Biochemist: What surface does this minibinder cover on its target, a cytochrome c domain-containing protein from Nitrospirota?

The target sequence: MKCPSLYVLCMLTTVYCLVMSSPSLAANERNLVRGKKLYEKYCLACHGPQGRGDGARQFDPPVADLTSSDVLLKPDSRLLKSIHDGRPNTAMDAWKSKLSDEAIRDVLAHVLTFPR

The starting binder: SPLWEMSAMIRKIIQKFKQGVEIFKSSLAATKAAYKKSKSKASKKELAMMIEGYKIFIKIYKGIIKSLKKMFRKVDRMIKREAAAQ

Structural biologist: Its two helices cover a hydrophobic stretch of the target from Y7 to V19, the following loop, a patch from S69 to D76, and the C-terminal tail. These structures and binding effects may be believable, but all are computed, not measured.

Biochemist: What does M50L/Y54I do?

Structural biologist: Both original residues sit on helix 2, against target M11. By the model, the mutant is about as likely to bind as the start, which we keep. L50 grazes target V8 and M11, and I54 has no lasting contact, so neither original side chain seems essential here.

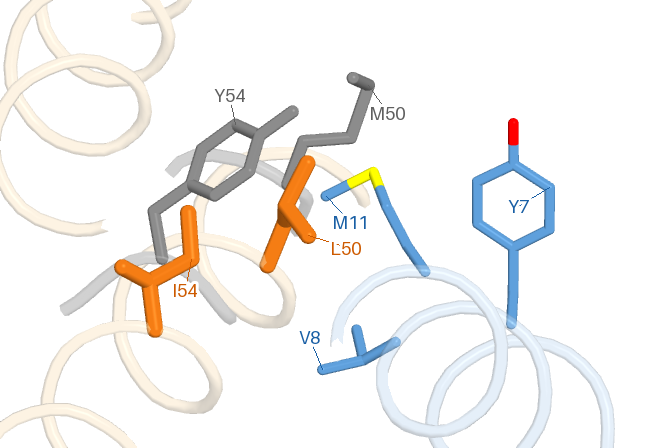
M50L/Y54I near target Y7, V8 and M11, with old side chains gray, new ones orange and target residues blue. Dashes in these pictures mark polar contacts in a single prediction; the description keeps to bonds found in a majority of the models.

Biochemist: And Q15W/Q19G, on helix 1?

Structural biologist: Q15 lies against target P75 and hydrogen-bonds to the backbone of K74 and D76, while Q19 brushes target S22. The model makes this mutant less likely to bind and cannot place it reliably. Tryptophan probably cannot reproduce glutamine's bonds, though glycine may also loosen the helix.

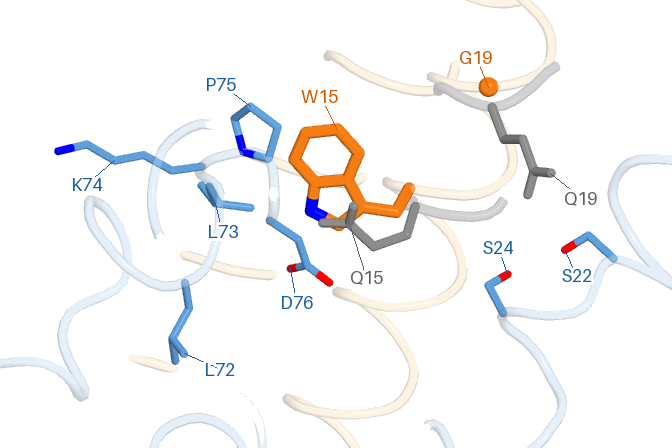
Q15W/Q19G with target S22, K74, P75 and D76.

Biochemist: What about R11I/F57M?

Structural biologist: R11, on helix 1, forms a salt bridge with target D76, bonds to the L72 backbone and touches L112. F57, on helix 2, meets target V8, M11 and L12. Binding is predicted to be less likely, and no dependable arrangement emerges. Losing arginine's polar contacts is a plausible cause, but the changes cannot be separated.

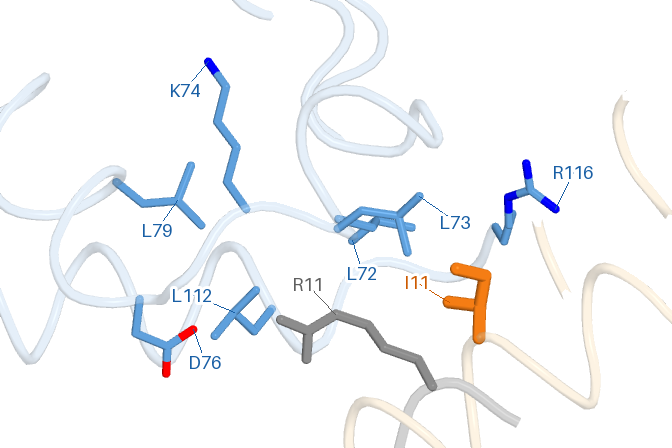
R11I beside target L72, D76 and L112.

Biochemist: How does Q15Y fare alone?

Structural biologist: It replaces the amide that bonds to the target backbone around P75. This mutant is less likely to bind than the start, by the model. Its placement is uncertain, but both aromatic replacements suggest that the site prefers a slim polar side chain.

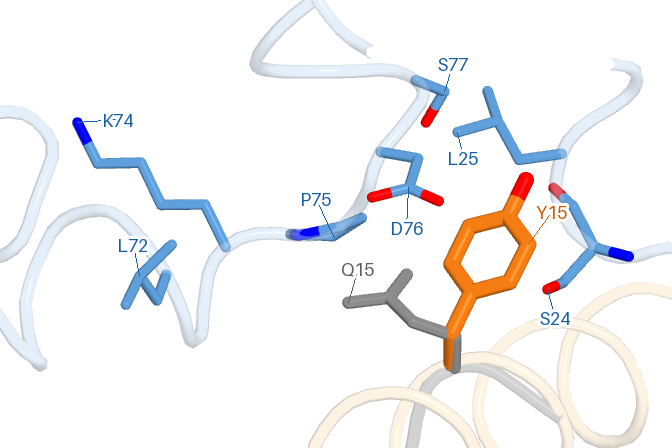
Q15Y laid onto the earlier design's pose, near target K74, P75 and D76.

Biochemist: And F57S?

Structural biologist: That removes the ring resting on target V8, M11 and L12. The model finds binding far more likely, making this the best design so far. Serine only skims those residues, but binder K16 gains contact with target M20 and a hydrogen bond to S22, and binder F17 reaches target Y16. The bulky ring may have kept neighbouring side chains from settling against the target.

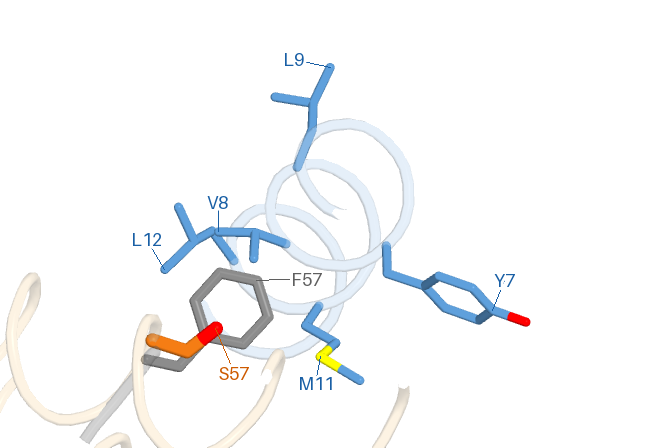
F57S facing target V8, M11 and L12.

Biochemist: With S57 carried forward, what does F17I/G53N do?

Structural biologist: F17, on helix 1, lies against target Y16 and M20; G53, on helix 2, just reaches target V8 and M11. The mutant is far less likely to bind in the prediction, with no clear bound position. Isoleucine may cover less surface, or asparagine may crowd a close approach between helices.

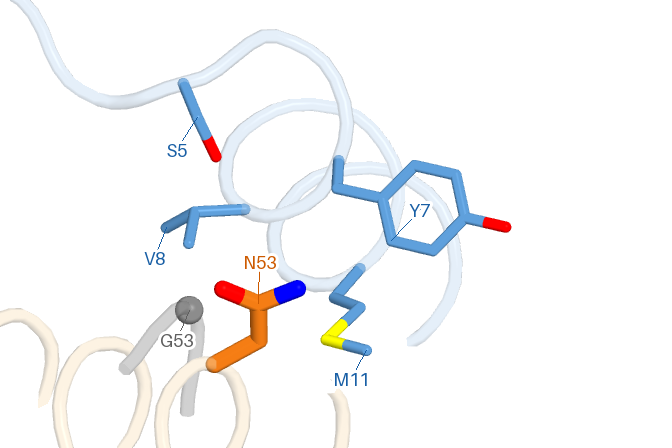
G53N near target V8 and M11.

Biochemist: What happens with K12D/M50V?

Structural biologist: K12, on helix 1, lightly touches target S24 and A26, and M50 now rests on target Y7. The model rates this more likely to bind, so it becomes the best design so far. D12 hydrogen-bonds to target S24 and V50 stays against Y7, although binder K16 loses its added bond to target S22. Shorter side chains may fit better, but neither change can take sole credit.

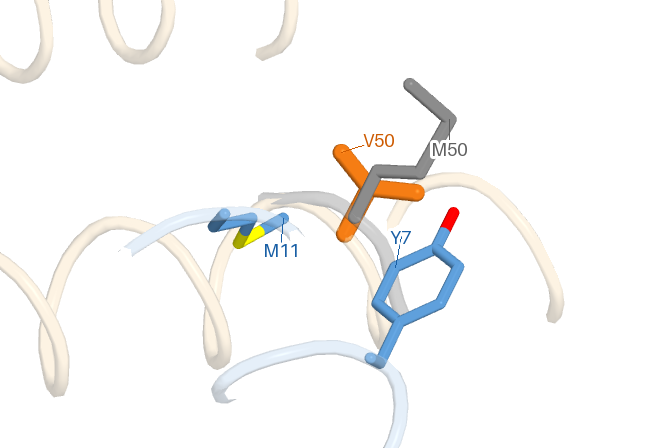
M50V with target Y7 and M11.

Biochemist: Building on that, K16G/G20N?

Structural biologist: Both are on helix 1. K16 lies along target V19 and M20 and bonds to the backbone of V19 and S22; G20 grazes target V15 and V19. Predicted binding becomes much less likely, without a trustworthy structure. Glycine removes the whole lysine side chain, and asparagine may lack room at position 20.

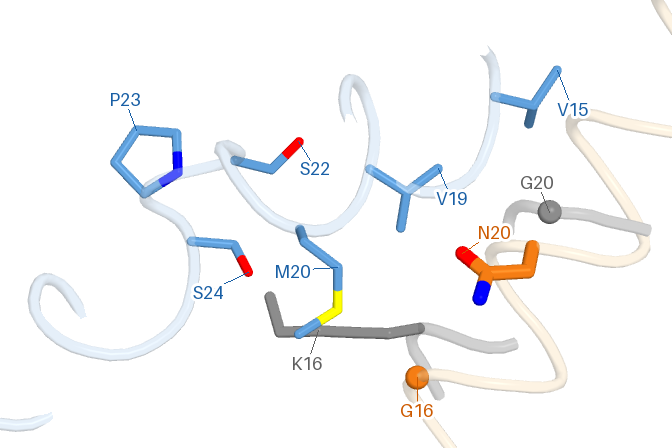
K16G/G20N beside target V15, V19, M20 and S22.

Biochemist: And D12N?

Structural biologist: D12 hydrogen-bonds to target S24. The modelled likelihood of binding is essentially unchanged, so D12 stays. Asparagine only brushes S24, binder K16 regains its bond to target S22, and binder W4 loses one to the target F114 backbone. Neither aspartate's charge nor its bond seems necessary, so the earlier gain may reflect removing lysine or introducing V50.

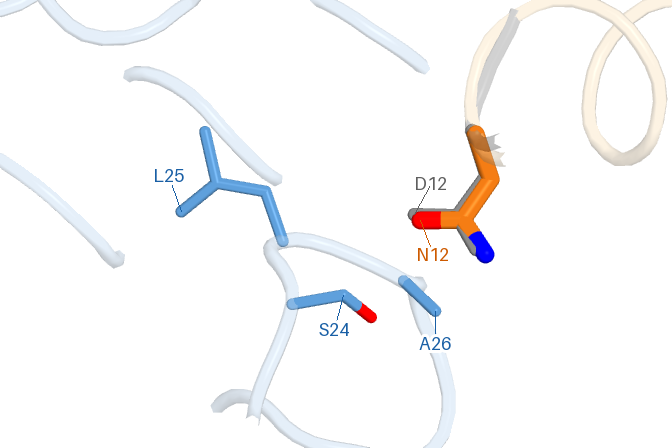
D12N near target S24, L25 and A26.

Biochemist: What about K16F/G20W?

Structural biologist: These replace the lysine bonded to the target backbone and the glycine close to target V15 and V19. By the model, the mutant is far less likely to bind. It has no reliable placement; I suspect lost hydrogen bonds, crowding by the rings, or both.

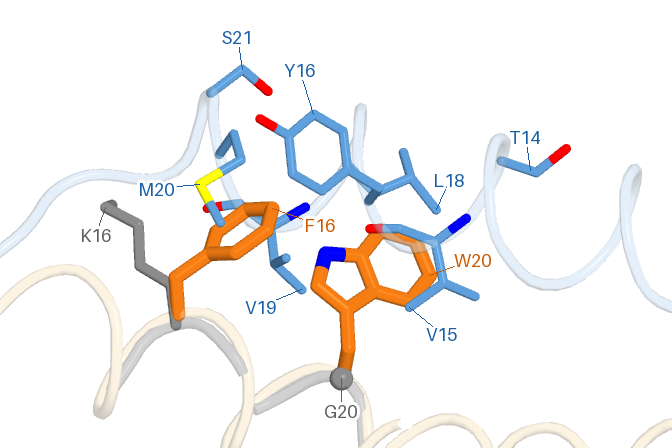
K16F/G20W laid onto the earlier design's pose, near target V15, V19 and M20.

Biochemist: How about R11W?

Structural biologist: R11 pairs with target D76, bonds to the L72 backbone and touches L72 and L112. Binding comes out far less likely in the model. Tryptophan contacts target L72, L73 and L112 and bonds to the L112 backbone, but the salt bridge is gone. Other contacts rearrange, and binder Q15 loses its bond to target K74. Extra hydrophobic contact apparently cannot replace the charge pairing.

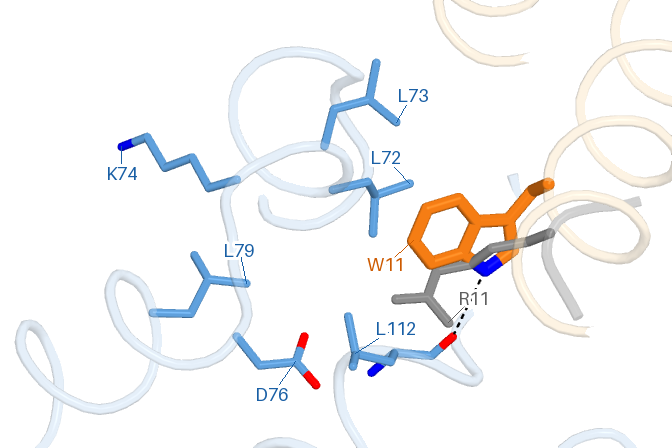
R11W among target L72, L73, D76 and L112.

Biochemist: And I14V/F72V?

Structural biologist: I14, on helix 1, skims target L73, while F72, on helix 2, covers target S69, L72 and L73. The prediction is that binding is much less likely, and the arrangement is unresolved. Valine is probably too short to cover the ring's patch, though I14V may contribute.

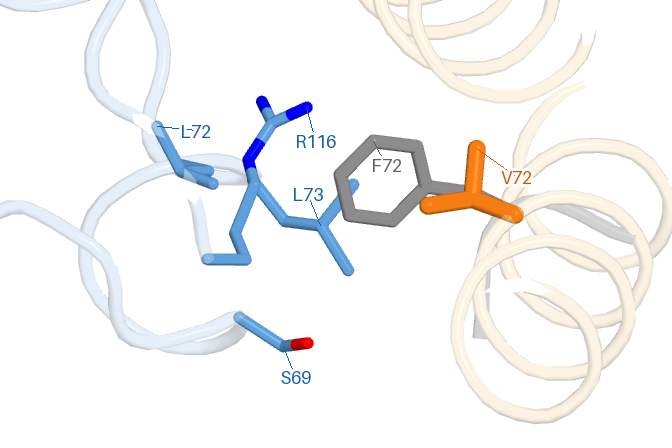
F72V laid onto the earlier design's pose, beside target S69, L72 and L73.

Biochemist: What does F17Y do?

Structural biologist: F17 rests against target Y16 and M20. The model finds the mutant about equally likely to bind, so F17 remains. Tyrosine keeps those contacts, although binder W4 loses its bond to target F114. The ring seems to do the work, with the hydroxyl adding little.

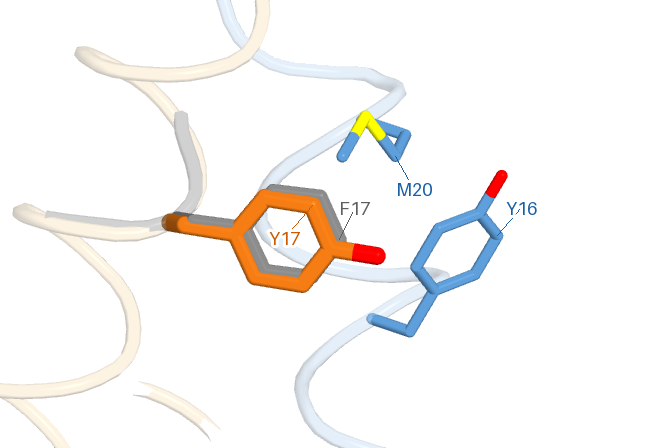
F17Y with target Y16 and M20.

Biochemist: And Y61V/F72Y, on helix 2?

Structural biologist: Y61 touches target L12 and V15 and bonds to the backbone of L12 and Y16; F72 covers target S69, L72 and L73. This mutant is far less likely to bind, the model says. V61 scarcely reaches target L12, while Y72 leaves target L72 and bonds to R116. Losing Y61's reach and hydroxyl is a likely cause, but neither change is isolated.

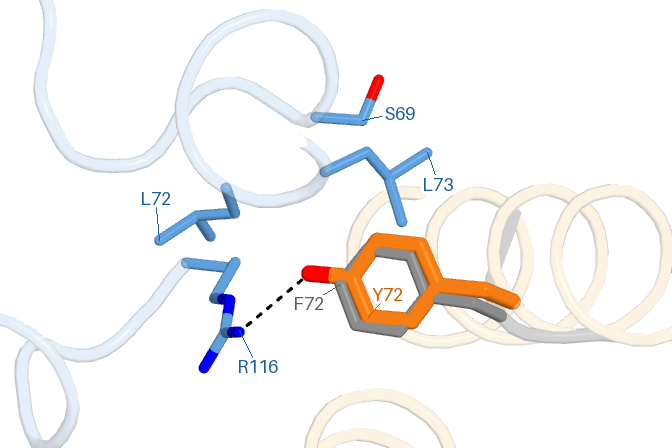
F72Y near target S69, L72, L73 and R116.

Biochemist: What about R11F/F24W?

Structural biologist: R11 supplies the salt bridge to target D76, and F24, on helix 1, meets target M11, L12 and V15. The computed chance of binding falls sharply, leaving no settled structure. That fits the other arginine replacements, although the larger ring at position 24 could also interfere.

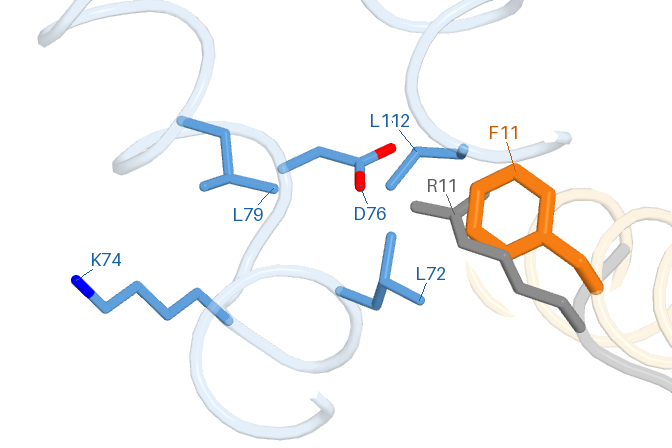
R11F beside target L72, D76 and L112.

Biochemist: And K16M alone?

Structural biologist: K16 combines contact along target V19 and M20 with bonds to the target backbone. By the model, binding is far less likely. Methionine preserves the hydrophobic contact but cannot donate hydrogen bonds, and binder D12, F17 and Q19 lose contacts too. Lysine's amino group probably secures this region where the target helix ends.

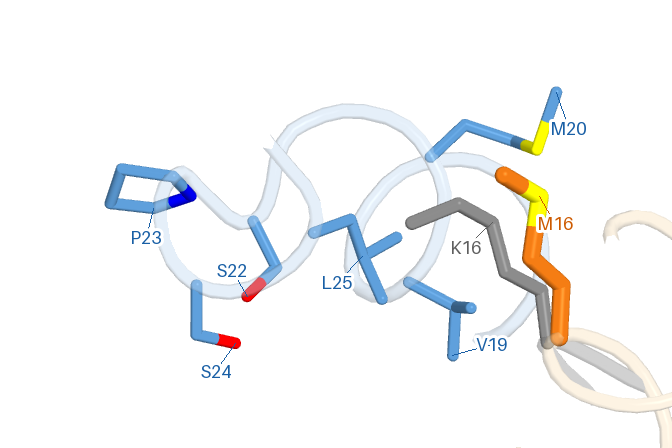
K16M near target V19, M20 and S22.

Biochemist: What happens with K18F/K80R?

Structural biologist: K18, on helix 1, touches target P75 and bonds to the L73 backbone; K80, on helix 2, grazes target R116. The model judges the mutant more likely to bind than the best design so far, and both changes are kept. F18 lies against target K74 and P75. R80 meets target R116 and bonds to the T67 backbone, despite approaching the positive R52. Binder K16 loses its backbone bond to target V19, and binder D76 its bond to target S69. The ring's broad face, arginine's reach, or both may outweigh those costs.

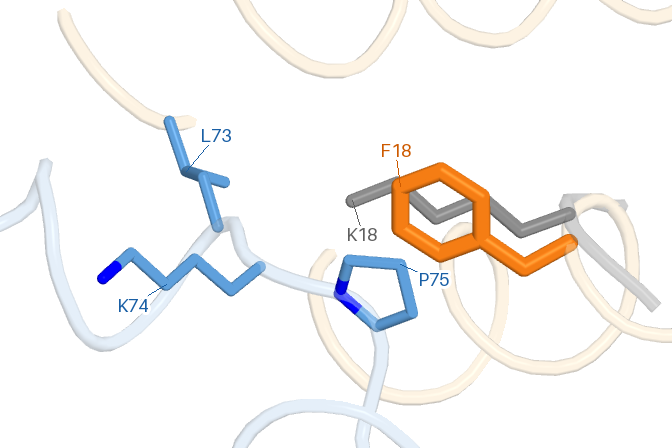
K18F beside target L73, K74 and P75.

Biochemist: Which design ranks best overall?

Structural biologist: The one carrying K12D/K18F/M50V/F57S/K80R. It has a confidently predicted interface and, by the model, is far more likely to bind than the start.

Its sequence: SPLWEMSAMIRDIIQKFFQGVEIFKSSLAATKAAYKKSKSKASKKELAMVIEGYKISIKIYKGIIKSLKKMFRKVDRMIRREAAAQ

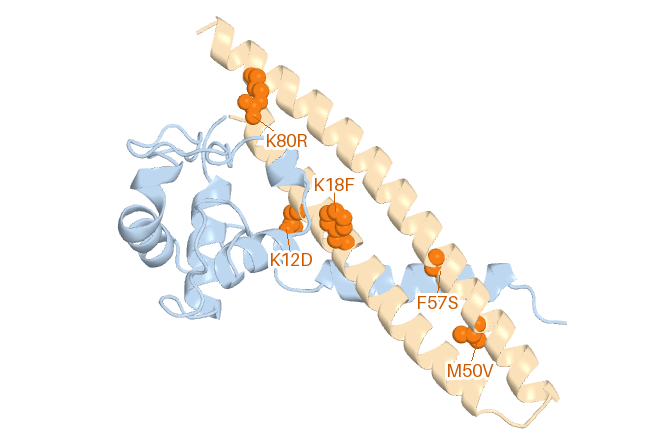
The final complex, with the target pale blue, the binder pale orange and side chains differing from the start as orange spheres.

Biochemist: So what does this target want from a binder?

Structural biologist: The predictions favor polar anchors on helix 1: arginine at 11 to pair with target D76, glutamine at 15 for the target backbone around P75, and lysine at 16 for the backbone near target S22. They disfavor hydrophobic or aromatic substitutes there.

They also support an aromatic ring at binder position 17 and keeping Y61 and F72 against the target's hydrophobic patches, with F18 and R80 as a useful pair, though that evidence comes mostly from combined changes. Binder positions 12, 50 and 54 seem more tolerant. Facing the target's first helix, the predictions strongly favor small serine over phenylalanine at 57 and, more tentatively, avoiding bulk at 20 and 53.